Researcher: The target is mitochondrial D-beta-hydroxybutyrate dehydrogenase from Euteleosteomorpha: MELEEMQSDRMKVLQLDVCSEEQVNRAVEYVNTHLDDSQRGLWAVLNNAGVSTFGEVEFTTMETYRQVSEVNLWGVIRVTKALLPLIRRAKGRVVNLASMYGRMGNALRSPYCVSKYGVEAFSDCLRYEMKAWGVKVSVIEPGNFIVATGILTRDIVATTADKLWREAPPGVQEDYGHAHFDKQMALMRSYCSSGQKDVQPVLDDITDAITSRRPFTRYNPMEPHWWIRMQVMTHLPAAISDRLYF

The starting design is a 71-residue minibinder: MSKEEKEFKKFIKKLRKRVEKKLKKGEGLFAEQLFNILITEKLFERFIEKIKKGDKSFLPSDSGFLVVIEN

Backbone model:
């Protein structure tokens, strides 16, 4: 009973669209007015919000690129900038949930990769700047955990694929052909039915980033083959890595 | 279970349902939002368990914790 009452006083739930500067500002005001001591700050922010898409570049609208980056990149920057004065006061933590696809590109995933590469770049710049303030910045780079969500993705992929084809410019449809498009969508279905079911490694890495005295700069909760692929794609010359198909 | 825990679980359930509905309509949200919801839910459970045990080491005395969920 006493512990539950204390937990109630220390835990609040707010609805927040990270795309809305007004909602972010209201959340900052809420946090600031609910700190126990005006000299205290906010210990940590976890930037966990994100969206994803799939489809080849020429099947992807500019609006899709904007929408994905608005959540995954500009949302992270907006929330972080708004909270940073409070985090600096606490000498606290910024923890950004990125992806293995913030470190390497992949066909069919360019809006997502662009946004997550941007998170990596932002996190690096911020980490260097915050060193003088005693704020630590960590990036979590998960691998494939889509099966952990428990949703049957085959029908979702099919519905999305039908929309991508229908809405593609006629010239793109003609130049690529439906047979090629179907082959690419089959690769996406295969990805969506694989991966790790247990999210514990991600939770452990986030927890370490928030609570450890010496958090890592980067955490890689991923299957070994994704880790190896990432090492190949990031450390070998492109002429070699392009030929090393896995 | 506290009032806030029940409210959080209700919110998570509603949010998950809304996202699943959008995904079935092909509205551009691949499974990432569901992953983010799952992570948020599991982190909340982990931190609440630590608080119930009186573990002060994961919440430094000079800071608070706020759960922020995208709508």
């Amino acid at each position: 009973m006493e512990l539950e009452e204390m937990q109630s006083d220390r835990m609040k739930v707010l609805q927040l669209d990270v795309c809305s500067e007004e909602q972010v500002n209201r959340a900052v005001e809420y946090v600031n007015t609910h700190l126990d001591d005006s000299q205290r700050g906010l210990w940590a922010v976890l930037n966990n919000a994100g969206v994803s898409t799939f489809g080849e570049v020429e099947f992807t609208t500019m609006e899709t690129y904007r929408q994905v980056s608005e959540v995954n990149l500009w949302g992270v920057i907006r929330v972080t900038k708004a909270l940073l004065p409070l985090i600096r006061r606490a000498k606290g933590r910024v923890v950004n949930l990125a992806s293995m696809y913030g470190r390497m590109g992949n066909a069919l995933r360019s809006p997502y990769c662009v946004s997550k590469y941007g998170v990596e770049a932002f996190s690096d710049c911020l980490r260097y700047e915050m060193k003088a303030w005693g704020v630590k910045v960590s990036v979590i780079e998960p691998g494939n955990f889509i099966v952990a969500t428990g949703i049957l993705t085959r029908d979702i992929v099919a519905t999305t694929a039908d929309k991508l084809w229908r809405e593609a410019p006629p010239g793109v449809q003609e130049d690529y052909g439906h047979a090629h498009f179907d082959k690419q969508m089959a690769l996406m279905r295969s990805y969506c039915s694989s991966g790790q079911k247990d999210v514990q490694p991600v939770l452990d890495d986030i927890t370490d980033a928030i609570t450890s005295r010496r958090p890592f700069t980067r955490y890689n909760p991923m299957e070994p083959h994704w880790w190896i692929r990432m090492q190949v794609m990031t450390h070998l010359p492109a002429a070699i890595s392009d030929r090393l198909y896995f | 279970m506290s009032k806030e825990e029940k409210e959080f679980k209700k919110f998570i359930k509603k949010l998950r349902k809304r996202v699943e509905k959008k995904l079935k309509k092909g509205e551009g949200l691949f499974a990432e939002q569901l992953f983010n919801i799952l992570i948020t839910e599991k982190l909340f459970e982990r931190f609440i368990e630590k608080i119930k045990k009186g573990d002060k080491s994961f919440l430094p005395s000079d800071s608070g914790f706020l759960v922020v969920i995208e709508n």

Where does it sit?

Modeller: Its second helix runs from target Asn48 to the hydrophobic patch around target Val199 and Leu203. Its first helix touches target Gln15 and Ile151, and its terminal strand pairs with target Lys12 to Leu16. All structures are computed, and outcomes come from comparing predicted interfaces, not from measurements.

Researcher: What does mutating binder Ile51 to Glu do?

Modeller: Computed binding goes up, making this the incumbent. Near the second helix's end, packing against target Gln7 gives way to a hydrogen bond with target Ser8. Glutamate may suit this polar loop, though contacts elsewhere also change.

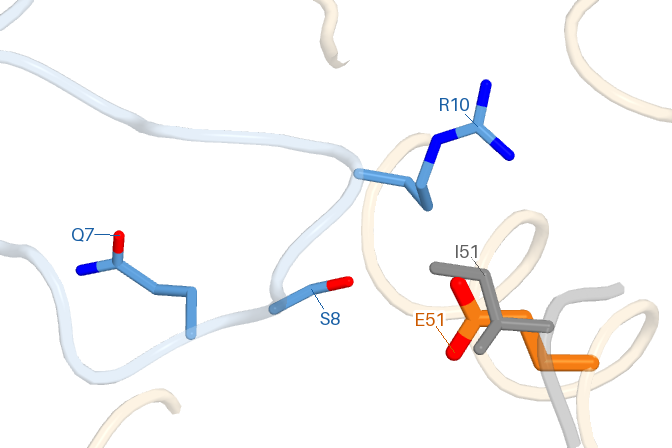
Ile51 to Glu, old side chain gray and new orange, with target Gln7, Ser8 and Arg10 in blue. Here and below, any dashes link polar atoms that lie close in one sampled model; the description keeps to bonds found in a majority of the models.

Researcher: And Asp62 to Gly, in the loop before the strand?

Modeller: Predicted binding holds level, so the incumbent stays. Aspartate has no stable target contact to lose, and glycine only grazes target Arg40.

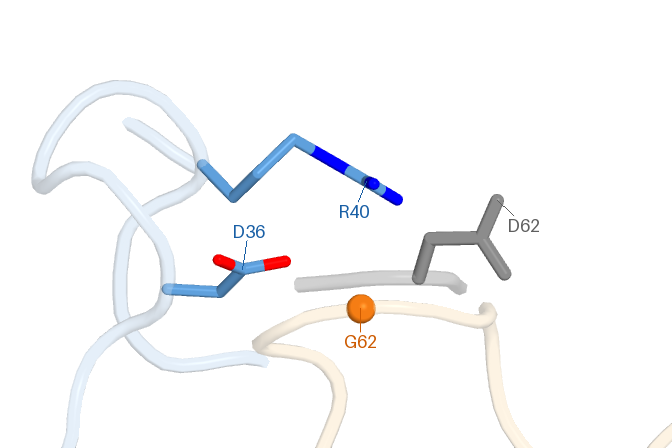
Asp62 to Gly, with target Asp36 and Arg40.

Researcher: Glu51 to Gln, with Ser63 to Val in that loop?

Modeller: The pair gives a poorer predicted binder and is dropped. Valine rests against target Leu35 where serine makes only glancing contacts, but glutamine loses the bond to target Ser8. Either mutation could be responsible.

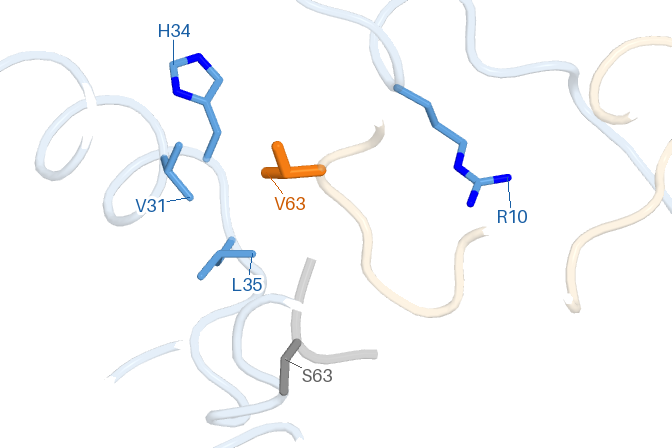
Ser63 to Val near target His34 and Leu35, with the old binder overlaid on the new pose.

Researcher: Phe44 to Trp, in the second helix?

Modeller: Computed binding hardly moves. The larger ring still meets target Met11 but leaves target Gln7, so extra bulk finds no new partner.

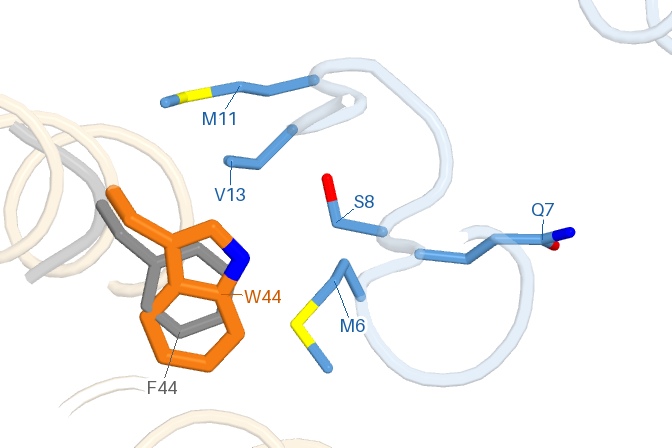
Phe44 to Trp, with target Gln7 and Met11.

Researcher: Leu29 to Met, in the loop between the helices?

Modeller: It is an equivalent predicted binder. Contact with target Val51 is exchanged for target Thr53 and Gln67, plus a backbone hydrogen bond to target Ser52. The contacts don't explain why this brings no gain.

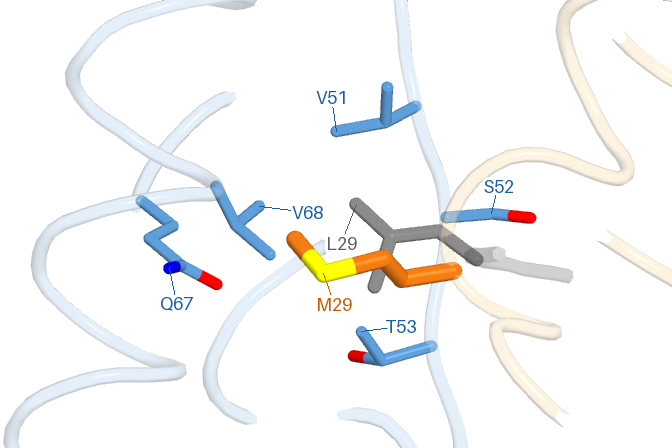
Leu29 to Met, with target Val51, Thr53 and Gln67.

Researcher: Lys42 to Gln in the second helix, with Phe58 to Met in the following loop?

Modeller: This step leaves computed binding about the same. Glutamine stays against target Leu203 and adds a hydrogen bond to target Gln200, while methionine replaces phenylalanine against target Thr207.

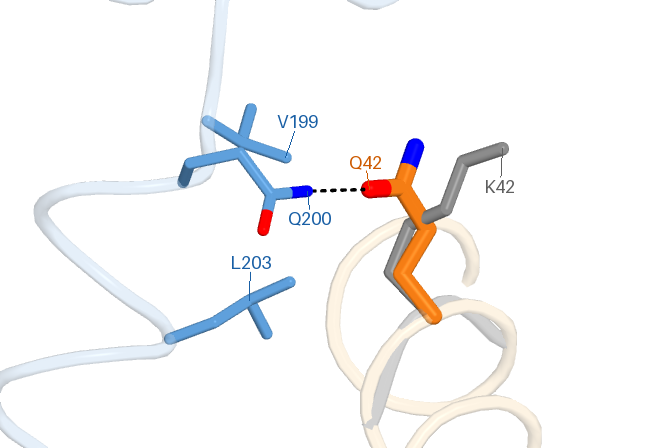
Lys42 to Gln, with target Gln200 and Leu203.

Researcher: Pro60 to Trp and Phe65 to Asp, both before the strand?

Modeller: Computed binding goes down sharply, and the pose shifts. Phe65 lies against target Val31, Leu35 and Leu42; aspartate instead bonds to the backbone of target Asn48 and Ala49. Position 60 moves from target Trp43 to target Met11. A charge probably suits the ring's hydrophobic patch badly, but neither mutation is isolated. Both are discarded.

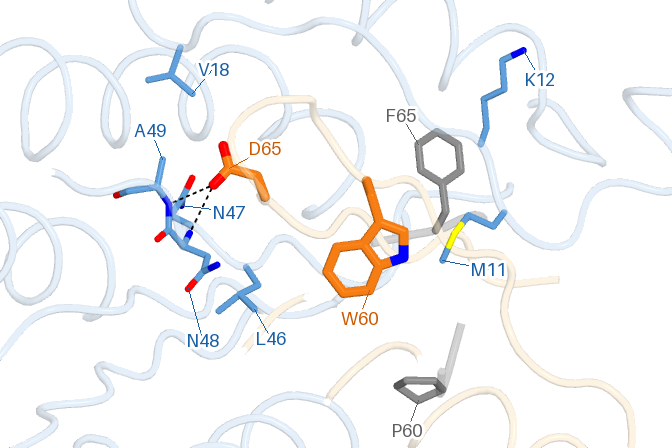
Phe65 to Asp and Pro60 to Trp near target Met11 and Asn48, with the old binder overlaid on the new pose.

Researcher: What about Leu29 to Asn?

Modeller: Predicted binding is essentially unchanged. Asparagine touches target Val51 as leucine does, suggesting this position needn't be hydrophobic.

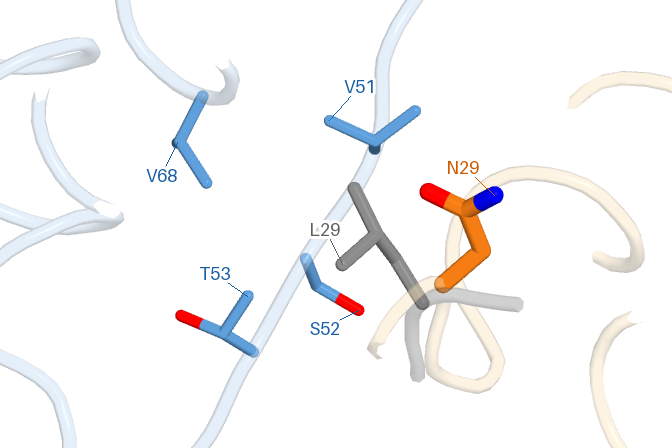
Leu29 to Asn, with target Val51 and Ser52.

Researcher: Glu32 to Leu in the second helix, with Phe58 to Met?

Modeller: The result is a comparable predicted binder. Leucine gives up a hydrogen bond to target Tyr112 and a salt bridge to target Lys116, but keeps the packing and adds target Ser52, which may compensate. Methionine again meets target Thr207.

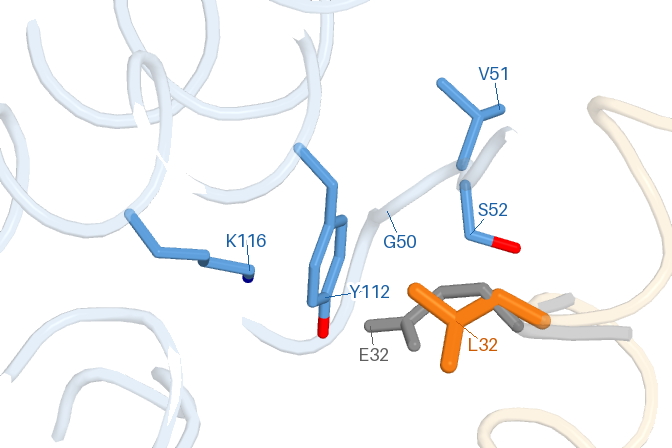
Glu32 to Leu, with target Tyr112 and Lys116.

Researcher: Glu20 to Lys, in the first helix?

Modeller: Computed binding stays level. Lysine loses glutamate's contact with target Ile151, so that contact appears dispensable.

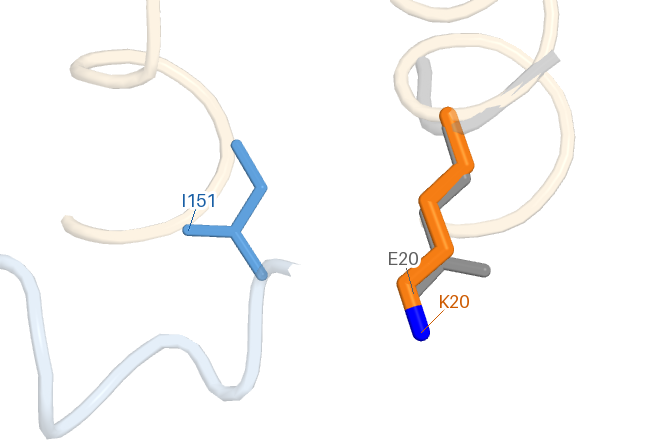
Glu20 to Lys, with target Ile151.

Researcher: Leu34 to Thr and Phe35 to Ile, in the second helix?

Modeller: That is a far poorer predicted binder. Threonine retains target Thr149 and Ile151, but position 35 leaves target Pro142, Phe145, Val199 and Val202 for target Ile146 and Thr149. Binder Ile39 also loses packing. Both replacements are beta-branched, which helices tend to disfavor, so strain and lost packing may each contribute.

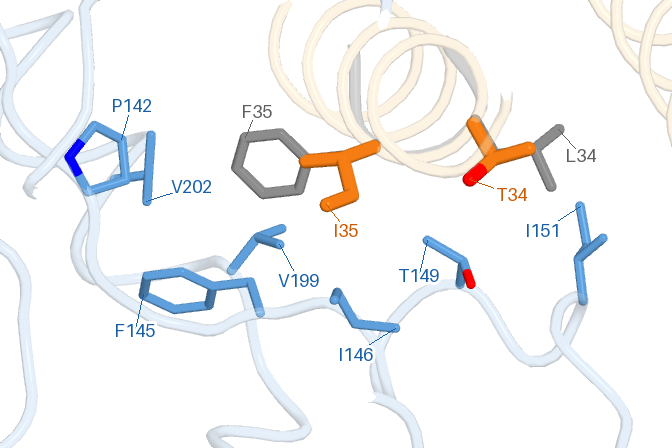
Phe35 to Ile and Leu34 to Thr, with target Phe145, Thr149 and Val199.

Researcher: Phe30 to Met, between the helices?

Modeller: Little changes in computed binding. Methionine keeps much of the packing, including target Phe54 and Cys192, while losing target Ile146, Met188 and the hydrogen bonds to target Ser52.

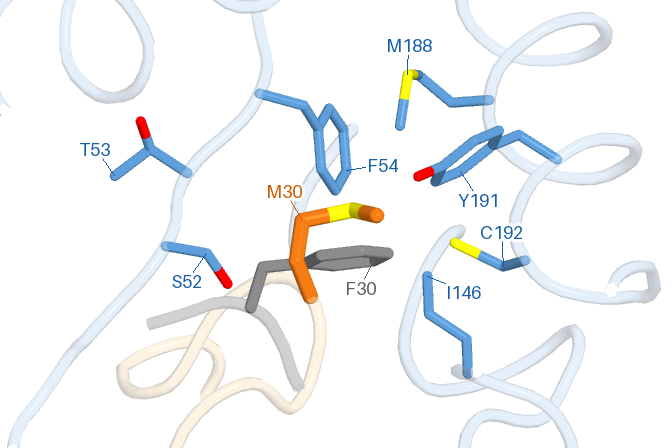
Phe30 to Met, with target Phe54, Met188 and Cys192.

Researcher: And Phe30 to His?

Modeller: Predicted binding again matches the incumbent. Histidine merely brushes target Val51 and Ser52, so phenylalanine's broad contact seems unnecessary. A new backbone bond from binder Leu29 to target Ser52 may offset the loss.

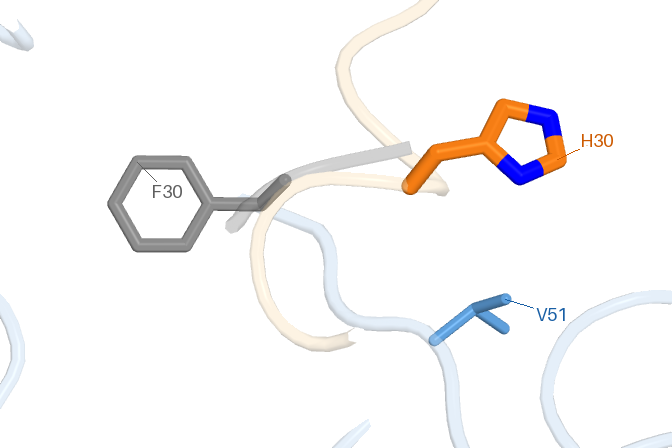
Phe30 to His near target Val51, with the old binder overlaid on the new pose.

Researcher: Phe11 to Arg in the first helix, with Leu66 to Ile in the strand?

Modeller: Together they leave computed binding steady. Arginine loses the ring's packing against target Glu4 and Gln15. Isoleucine loses target Met11 but preserves backbone bonds to target Arg10 and Lys12, which may matter more.

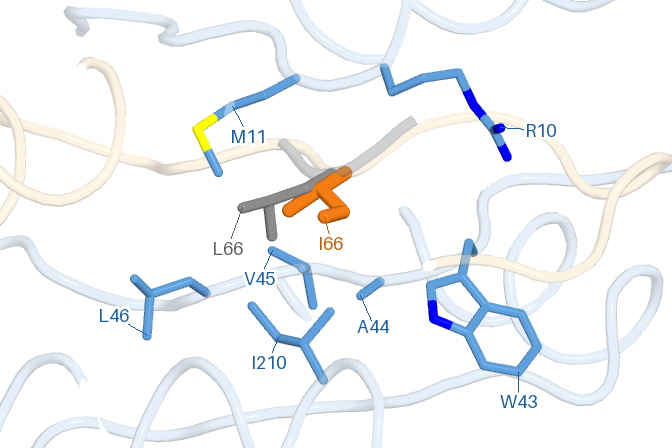
Leu66 to Ile, with target Met11, Ala44 and Ile210.

Researcher: Ser61 to Asp, before the strand?

Modeller: It is neither a better nor a poorer predicted binder. A backbone hydrogen bond with target Arg10 disappears, and aspartate only skims target Arg10 and Arg40 despite their opposite charge.

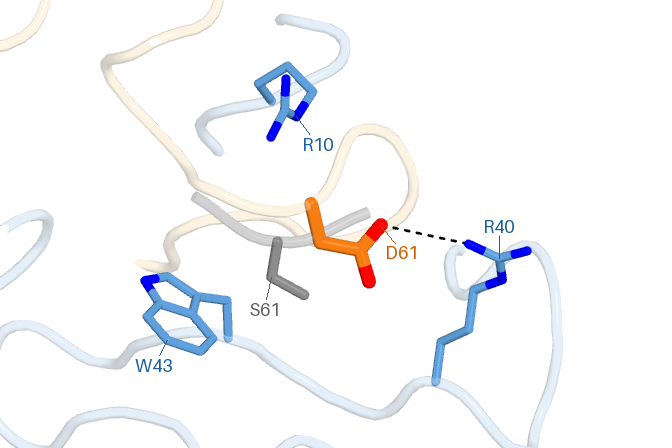
Ser61 to Asp, with target Arg10 and Arg40.

Researcher: Phe35 to Gln, with Gly64 to Leu in that loop?

Modeller: Computed binding is about even, so the incumbent still carries only Ile51 to Glu. Of the ring's partners, glutamine keeps just target Phe145. Leucine trades glycine's bond to target Arg10 for packing that includes target Leu35 and Leu42, and backbone bonds to target Trp43 and Ala44. Either these gains compensate, or Phe35 matters less than its contacts suggest.

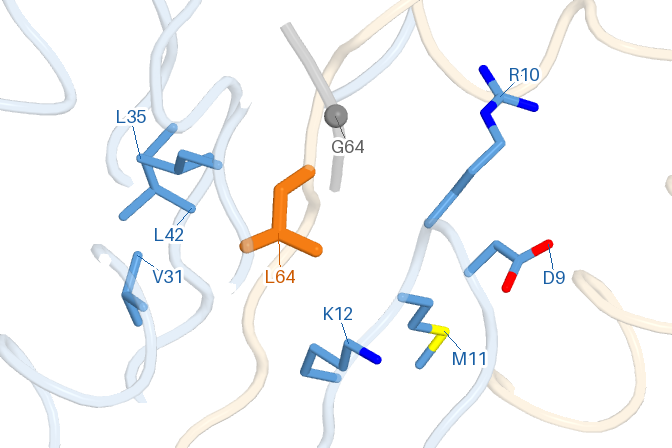
Gly64 to Leu, with target Arg10, Leu35 and Leu42.

Researcher: Lys42 to Val, with Glu70 to Gln in the strand?

Modeller: This is a better predicted binder and becomes the incumbent. Valine meets target Leu203 as lysine does, and glutamine preserves the bonds to target Leu14, Leu16 and Asn48. Binder Leu43 gains target Leu203, while binder Ile39 loses target Val199. These contacts don't clearly explain the gain. Shedding charges may make burial easier, but neither mutation can be credited alone.

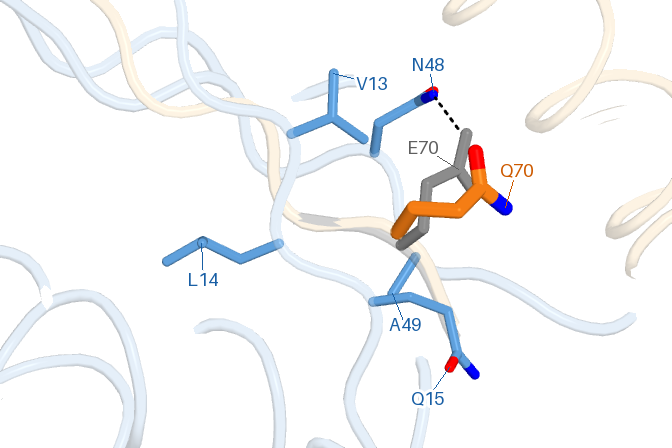
Glu70 to Gln, with target Leu14, Gln15 and Asn48.

Researcher: Which design is best overall?

Modeller: The one carrying Ile51 to Glu, Lys42 to Val and Glu70 to Gln, a far better predicted binder than the start, with a confidently modelled interface: MSKEEKEFKKFIKKLRKRVEKKLKKGEGLFAEQLFNILITEVLFERFIEKEKKGDKSFLPSDSGFLVVIQN

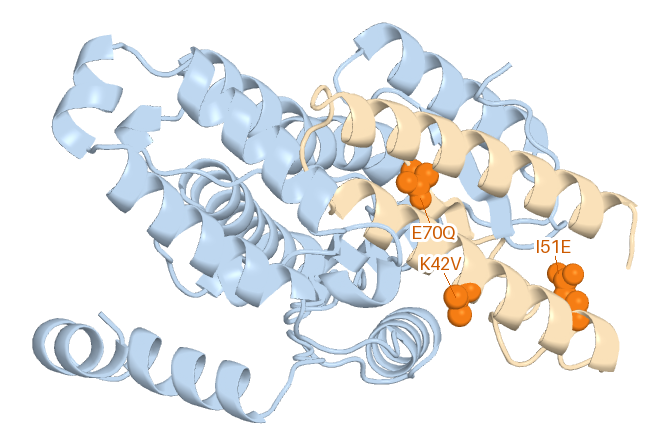
The final complex, target pale blue and binder pale orange, with mutated side chains as orange spheres.

Researcher: What does this target want from a binder?

Modeller: The predictions favor a hydrophobic helix face, with binder Phe35, Leu38, Ile39 and Leu43 against target Val199 to Ile206, and binder residues 65 to 70 pairing with target strands on both sides. They favor glutamate at binder position 51, beside target Ser8, and the uncharged combination of Val42 and Gln70. Binder positions 20, 29, 30, 44, 61 and 62 tolerate the replacements tried. Avoid pairing a bulky residue at 60 with a charge at 65, or placing beta-branched residues at both 34 and 35: the predictions favor keeping binder Pro60, Phe65, Leu34 and Phe35, although that evidence comes from paired mutations.